The target is an HPt domain-containing protein from Rheinheimera.

Target sequence: MNKGPALRPLSNRPLLTVEAISLIYGESDAGLIIDTLKQFRAEALGYVIQIDKLWRTGAFDDITRYVHSLKTMAAMVGAERMARLCQVFERQLKTRDMVEAQRSYPVFEVVWAETLAEVDKCILADGEASSDAE

Starting nanobody, numbered sequentially along the chain: QVQLVESGGGLVQAGGSLRLSCTASGRTFGITDYAWFRQAPGKEREFLATVSLADDETYYMDSVKGRFTISRDKGKNTVYLQMDSLKPEDTAVYYCTAITTSTGIRVYWGQGTQVTVSS

This is the structural model for those sequences.
Amino acid sequence: MNKGPALRPLSNRPLLTVEAISLIYGESDAGLIIDTLKQFRAEALGYVIQIDKLWRTGAFDDITRYVHSLKTMAAMVGAERMARLCQVFERQLKTRDMVEAQRSYPVFEVVWAETLAEVDKCILADGEASSDAE
Amino acid sequence: QVQLVESGGGLVQAGGSLRLSCTASGRTFGITDYAWFRQAPGKEREFLATVSLADDETYYMDSVKGRFTISRDKGKNTVYLQMDSLKPEDTAVYYCTAITTSTGIRVYWGQGTQVTVSS
Repeated sequence: MNKGPALRPLSNRPLLTVEAISLIYGESDAGLIIDTLKQFRAEALGYVIQIDKLWRTGAFDDITRYVHSLKTMAAMVGAERMARLCQVFERQLKTRDMVEAQRSYPVFEVVWAETLAEVDKCILADGEASSDAE
Repeated sequence: QVQLVESGGGLVQAGGSLRLSCTASGRTFGITDYAWFRQAPGKEREFLATVSLADDETYYMDSVKGRFTISRDKGKNTVYLQMDSLKPEDTAVYYCTAITTSTGIRVYWGQGTQVTVSS
């Protein structure tokens, strides 16, 4: 994948660091950490669907607030790669750097797919452990 | 291509219930979620709920939590939205969506079904 210069360091960031939830929210209960991931997943998915709709219809001025919110949500759950991507993409949109924004959007699609897969892996592993604890 | 066909909208009195259905057809492999949105006149589309196909977990936004229930029938590629304790502010066009990530993000939308809640 050809990334613009601002996104070349992106692979240095983890897809998900669940320990960040404990530090940010003050929670060490695994069940509460998983509930936080579930809430992130749902809200982030809604924002990703909205971002995609606005991107494909060319409504670029309307995307920025969704990208900003997604950045914040991702940071709050330790989805650092998604958070960094949103930071860069938001700036490109705000400054109307559409050449770089067009290069960033395919990366946004890939990073979302990877982040979603990692979040789902964490949620499913907890669900299996809870069932087995019966 | 995925086609989504919605049904079940209509007029209902406040406090009543309504069940929406959405059937998916076509190339449905790779769908990660079905979701419901709504749009009231003059407002942006509002995300309401999703069901994950990975584990059948459901997620709700606060505006509908406790009143709306998303569910699906795996055998029929059908997703439902059960809406209880309806309020006039629930009046909107309701949209079913499906999202895939296998070849980039692809979001499919139904045509929408009108729900009108009278006082």

All structures and binding effects here are computed estimates, and none was measured.

## Mutant 1: I105R

I105R in CDR3 sharply reduced predicted binding. Ile105 had rested against the target's Phe108, Glu109 and Trp112, whereas the arginine mutant could not be placed reliably. Despite the nearby glutamate, a charged group probably suited this partly aromatic patch poorly. The starting design remained the current lead.

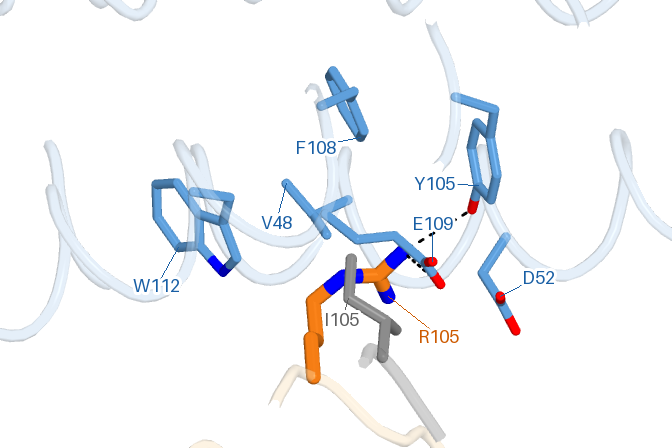
I105R, with the old side chain in gray, the new one in orange and target residues, including Phe108, Glu109 and Trp112, in blue. Throughout, dashed lines are the polar contacts of just the one model drawn; the text follows the consensus of the predictions, so the two can differ.

## Mutant 2: S52D and R106I

With S52D in CDR2 and R106I in CDR3, the mutant greatly underperformed in silico. Ser52 had hydrogen-bonded to the target's Arg41, and Arg106 had sat near the target's like-charged Arg56. Adding an acid and removing a repulsion looked reasonable chemically, yet no dependable pose emerged, and neither swap could be singled out.

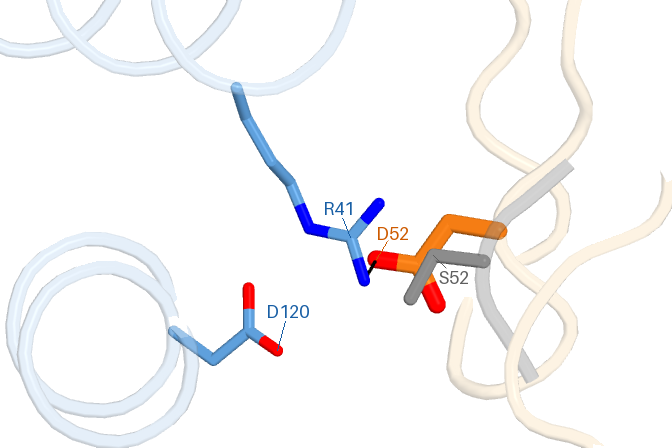
S52D beside the target's Arg41 and Asp120.

## Mutant 3: D33G

Predicted binding fell steeply with D33G in CDR1. Asp33 had formed a salt bridge with the target's Arg41 and touched its Leu45. Glycine has no side chain for either job and may also have loosened the loop, which could explain why the pose became uncertain.

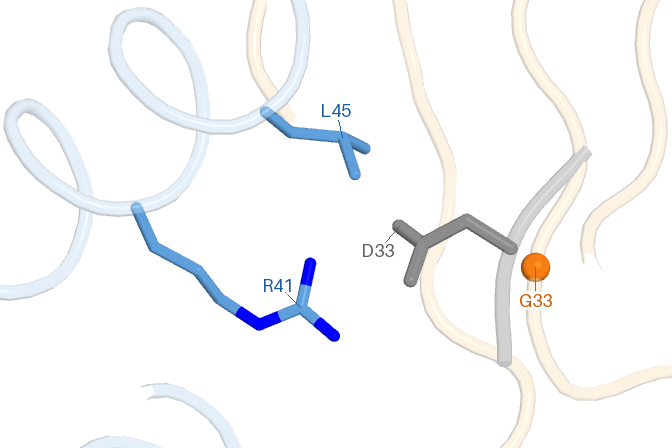
D33G, overlaid on the earlier design's pose, with the target's Arg41 and Leu45.

## Mutant 4: Y59D

The CDR2 swap Y59D underperformed the current lead by a wide margin in silico. Tyr59 had lain against the target's Lys38 and Ala42; with aspartate, the complex had no trustworthy arrangement. A short acid presumably could not replace the ring's broad surface, and the target's neighboring Glu43 may have repelled it.

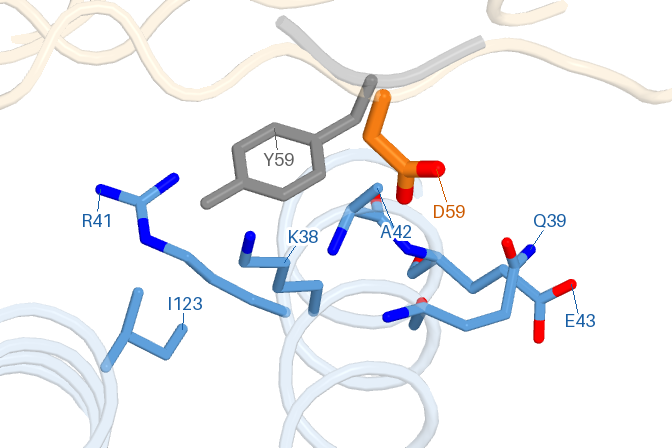
Y59D, overlaid on the earlier design's pose, with target residues including Lys38, Ala42 and Glu43.

## Mutant 5: S52T

S52T improved predicted binding and became the current lead. Threonine kept serine's hydrogen bond to the target's Arg41 and also packed against that residue, plausibly through its extra methyl group. The gain came even though the binder's Thr32, Thr50 and Thr101 lost contacts with the target's Leu116, Leu45 and Ala113, respectively, and the binder's Glu44 drew near the target's like-charged Asp62.

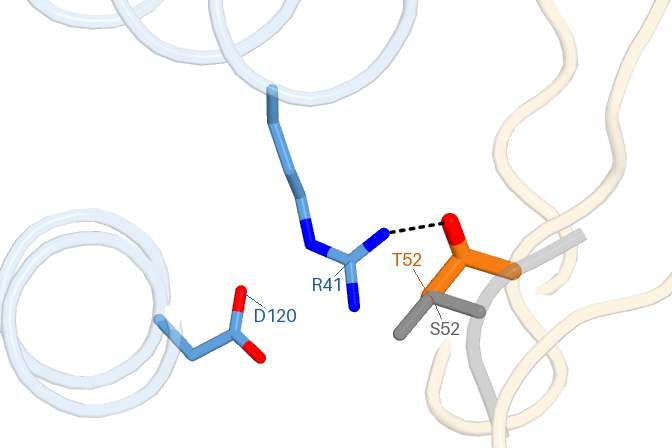
S52T beside the target's Arg41 and Asp120.

## Mutant 6: I105W

Carrying I105W, the next mutant outperformed the current lead in silico and replaced it. In the Thr52 design, Ile105 had touched the target's Val48, Glu109 and Trp112. Tryptophan kept Val48 and Trp112, left Glu109, and reached Leu45 and Ile49, while the binder's Ile99 lost touch with Leu45. Wider coverage of this hydrophobic surface between helices was the likely benefit.

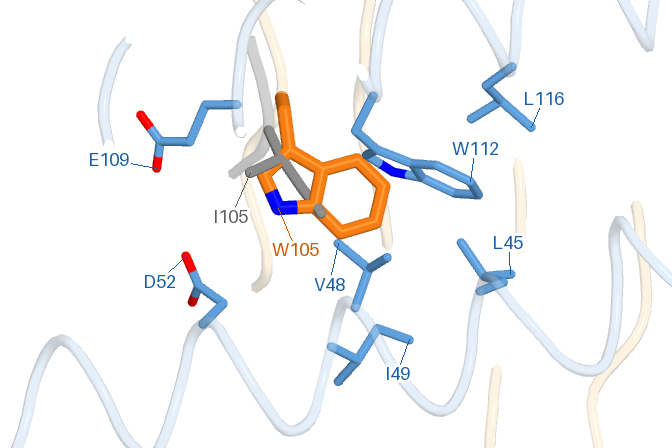
I105W among target residues including Leu45, Val48, Ile49 and Trp112.

## Mutant 7: G104A and W105L

Together, G104A and W105L improved predicted binding, and both were carried forward. Gly104 had made no lasting contact, but alanine met the target's Glu109 and Val110. Leucine gave up the target's Leu45 and Ile49, kept Val48 and Trp112, and added Asp52 and Glu109, including a backbone-to-backbone hydrogen bond with the latter.

The binder's Ile99 also regained Leu45, and its Thr101 settled against the target's Ala113 and Leu116. CDR3 may have seated better as a whole, although the swaps' separate contributions were unknown.

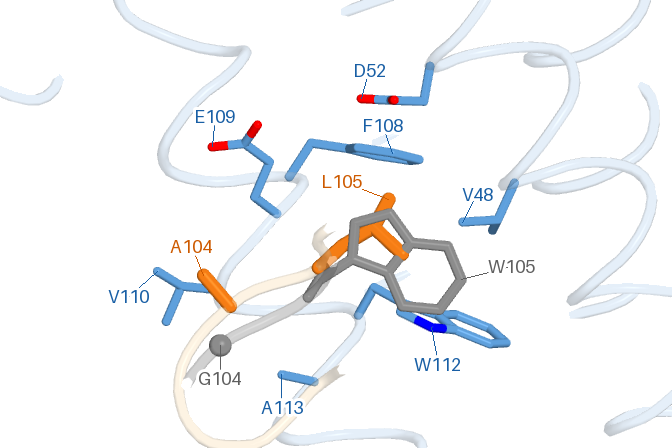
G104A and W105L with target residues including Val48, Asp52, Glu109, Val110 and Trp112.

## Mutant 8: E57D

Predicted binding was essentially unchanged by E57D in CDR2. Glu57 had leaned on the target's Lys38, which the shorter aspartate only grazed. That close contact apparently mattered little, and the current lead kept glutamate.

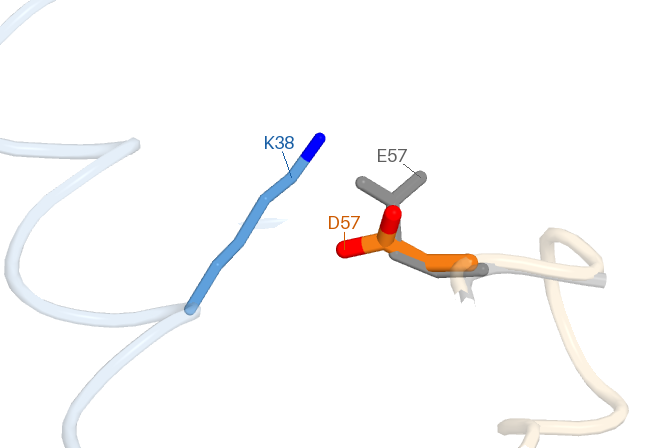
E57D beside the target's Lys38.

## Mutant 9: T101D and V107R

Pairing T101D with V107R in CDR3 greatly reduced predicted binding. Thr101 had contacted the target's Ala113 and Leu116, and Val107 its Ile49 and Asp52. The mutant's position on the target was unresolved. Both swaps put charge against nonpolar side chains, so either could have been responsible.

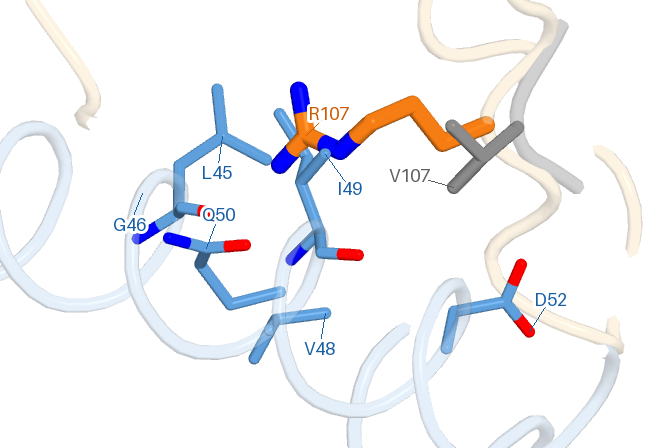
V107R, overlaid on the earlier design's pose, with target residues including Val48, Ile49 and Asp52.

## Mutant 10: T50D and D55Y

The CDR2 mutant with T50D and D55Y underperformed in silico. Thr50 had sat against the target's Ala42, whereas aspartate merely brushed Arg41 and Leu45. Asp55 had hardly reached the target's Ile123, but tyrosine hydrogen-bonded to Arg41 and Asp120 and lay against Asp120, Ile123 and Leu124. The cost of an acid at position 50 may have outweighed these new contacts, but neither swap was tested alone.

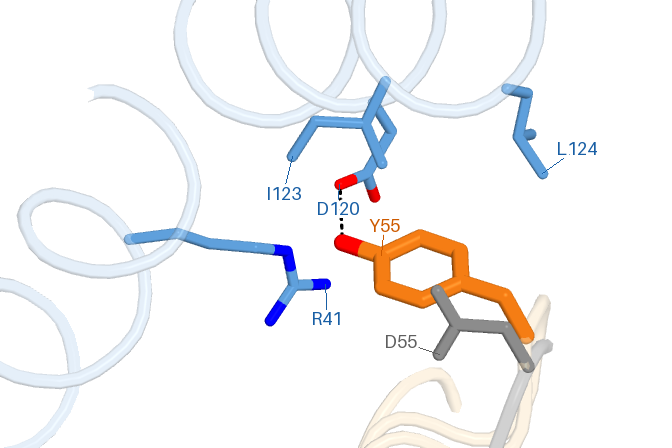
D55Y with the target's Arg41, Asp120, Ile123 and Leu124.

## Mutant 11: Y59F

Y59F left predicted binding about level and was not adopted. In the current lead, Tyr59 touched the target's Ala42 and Glu43 and hydrogen-bonded to Glu43. Phenylalanine lost only the hydrogen bond. Taken with Y59D, this suggested that the ring mattered more than the hydroxyl.

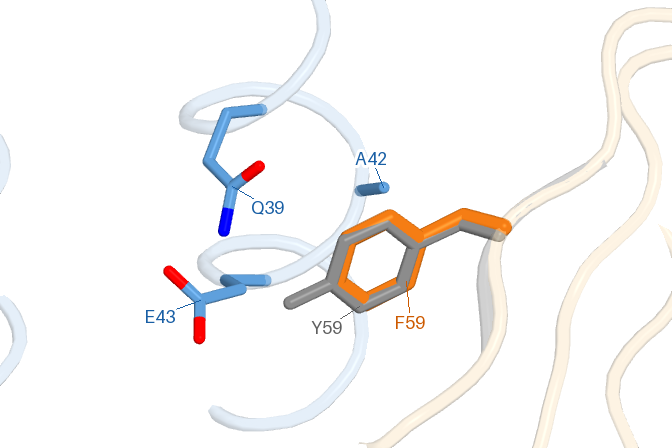
Y59F with the target's Gln39, Ala42 and Glu43.

## Mutant 12: T101D and V107A

A large reduction in predicted binding followed T101D and V107A. No reliable pose remained to replace Thr101's contacts with the target's Ala113 and Leu116, or Val107's with Ile49 and Asp52. Sharing T101D with mutant 9 made the aspartate a suspect, but both mutants also removed the valine, and alanine would cover less of Ile49.

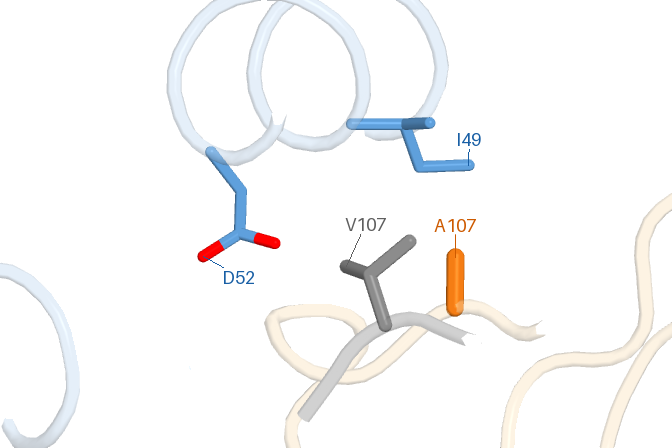
V107A with the target's Ile49 and Asp52.

## Mutant 13: R106Y

On its own, R106Y reduced predicted binding. In the current lead, Arg106 still lay near the target's Arg56 but also formed a salt bridge with its Glu109. Tyrosine held no persistent contact, suggesting that the bridge was worth more than relief from the repulsion.

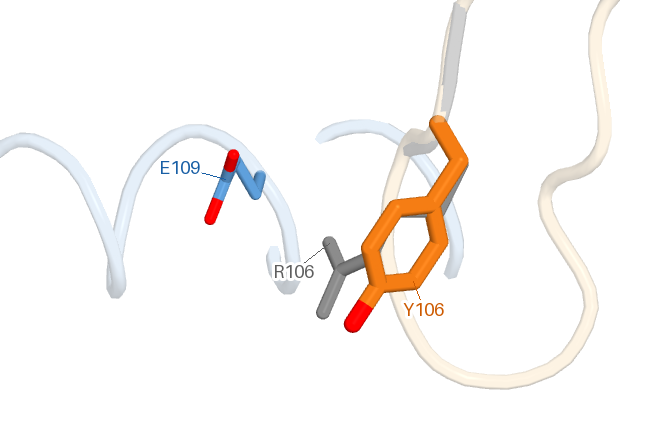
R106Y beside the target's Glu109.

## Mutant 14: T103P

The CDR3 swap T103P performed on a par with the current lead in silico and was not kept. Threonine and proline both only skimmed the target's Val110 and Ala113. This peripheral position seemed to tolerate a rigid residue, even though the binder's Thr101 lost contact with the target's Leu116.

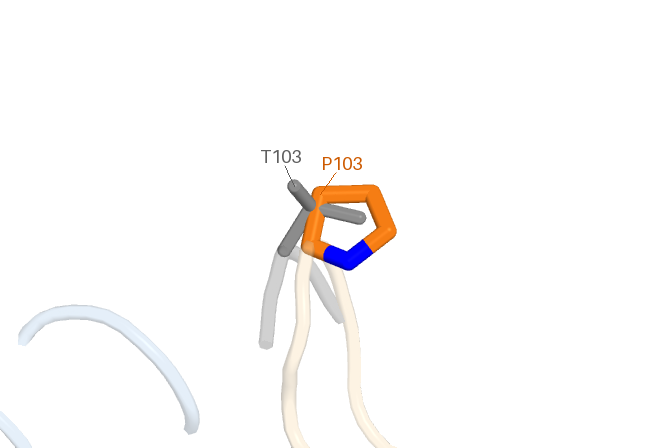
T103P, with no target residue near enough to be drawn.

## Mutant 15: T50W

Predicted binding was much reduced with T50W. Tryptophan kept threonine's contact with the target's Ala42 and added Leu45, while the binder's Arg45 came against the target's Lys53. These contacts did not explain the drop, though the bulky ring may have strained the fit.

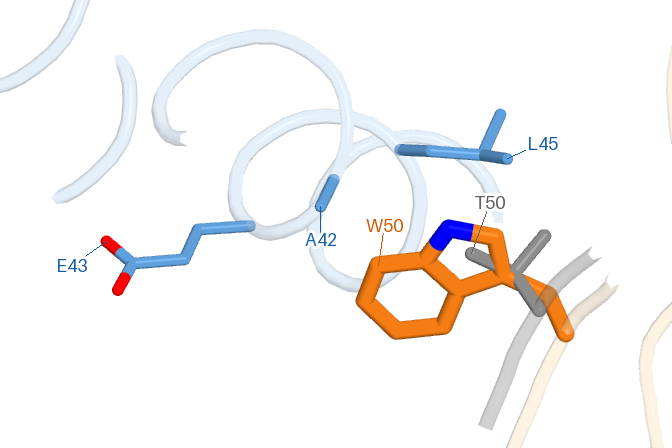
T50W with the target's Ala42, Glu43 and Leu45.

## Mutant 16: R106N and V107T

Combining R106N and V107T made the mutant underperform badly in silico, with no well-defined pose. Asparagine could not reproduce Arg106's salt bridge to the target's Glu109, and threonine introduced a hydroxyl where Val107 had met the target's Ile49 and Asp52. Either or both may have hurt.

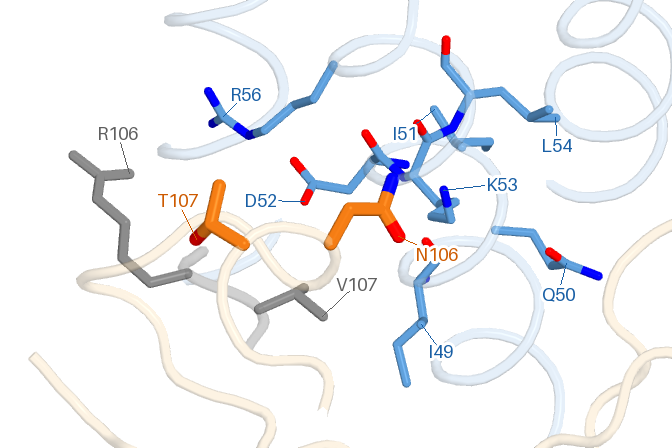
R106N and V107T, overlaid on the earlier design's pose, with target residues including Ile49, Asp52 and Arg56.

## The resulting design

Mutant 7 was the best overall, differing from the start by S52T, G104A and I105L. It far outperformed the starting nanobody in silico, with a confidently predicted interface.

Final sequence: QVQLVESGGGLVQAGGSLRLSCTASGRTFGITDYAWFRQAPGKEREFLATVTLADDETYYMDSVKGRFTISRDKGKNTVYLQMDSLKPEDTAVYYCTAITTSTALRVYWGQGTQVTVSS

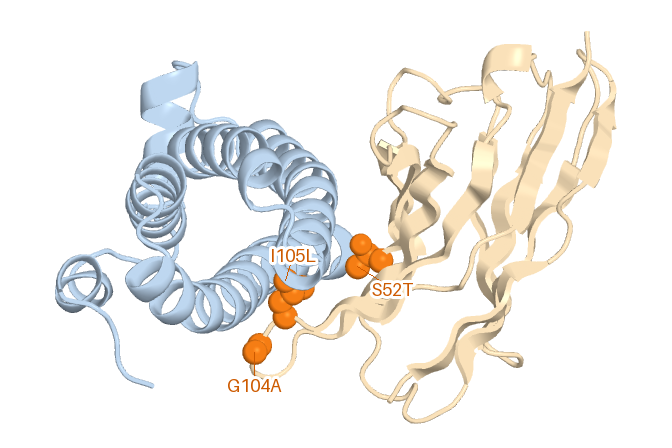
The final complex, with the target in pale blue, the binder in pale orange and the side chains that differ from the start as orange spheres.

## What this target wants

The predictions favored nonpolar CDR3 side chains over the target's Leu45, Val48, Ile49 and Trp112. Binder position 105 did well with tryptophan, or with leucine alongside Ala104, supported by Ile99, Thr101 and Val107. Arg106 supplied a useful positive charge for the target's Glu109.

Around the target's Arg41, the predictions favored the binder's acidic Asp33 and hydroxyl-bearing Thr52. Near the target's Ala42, they favored a small, uncharged residue at binder position 50 and an aromatic ring at 59. Binder positions 57 and 103 tolerated the swaps tried. The framework went untested, but its Phe37, Phe47 and Trp109 covered the target's Gly46, Ile49, Gln50 and Lys53, and its Glu44 paired with the target's Arg65.

The predictions argued against arginine at binder position 105, glycine at 33, aspartate at 59, tryptophan at 50 and tyrosine at 106. Acids at 50, 52 or 101 and replacements for Val107 also fared poorly, though only in paired swaps. Extra contacts alone did not guarantee better predicted binding.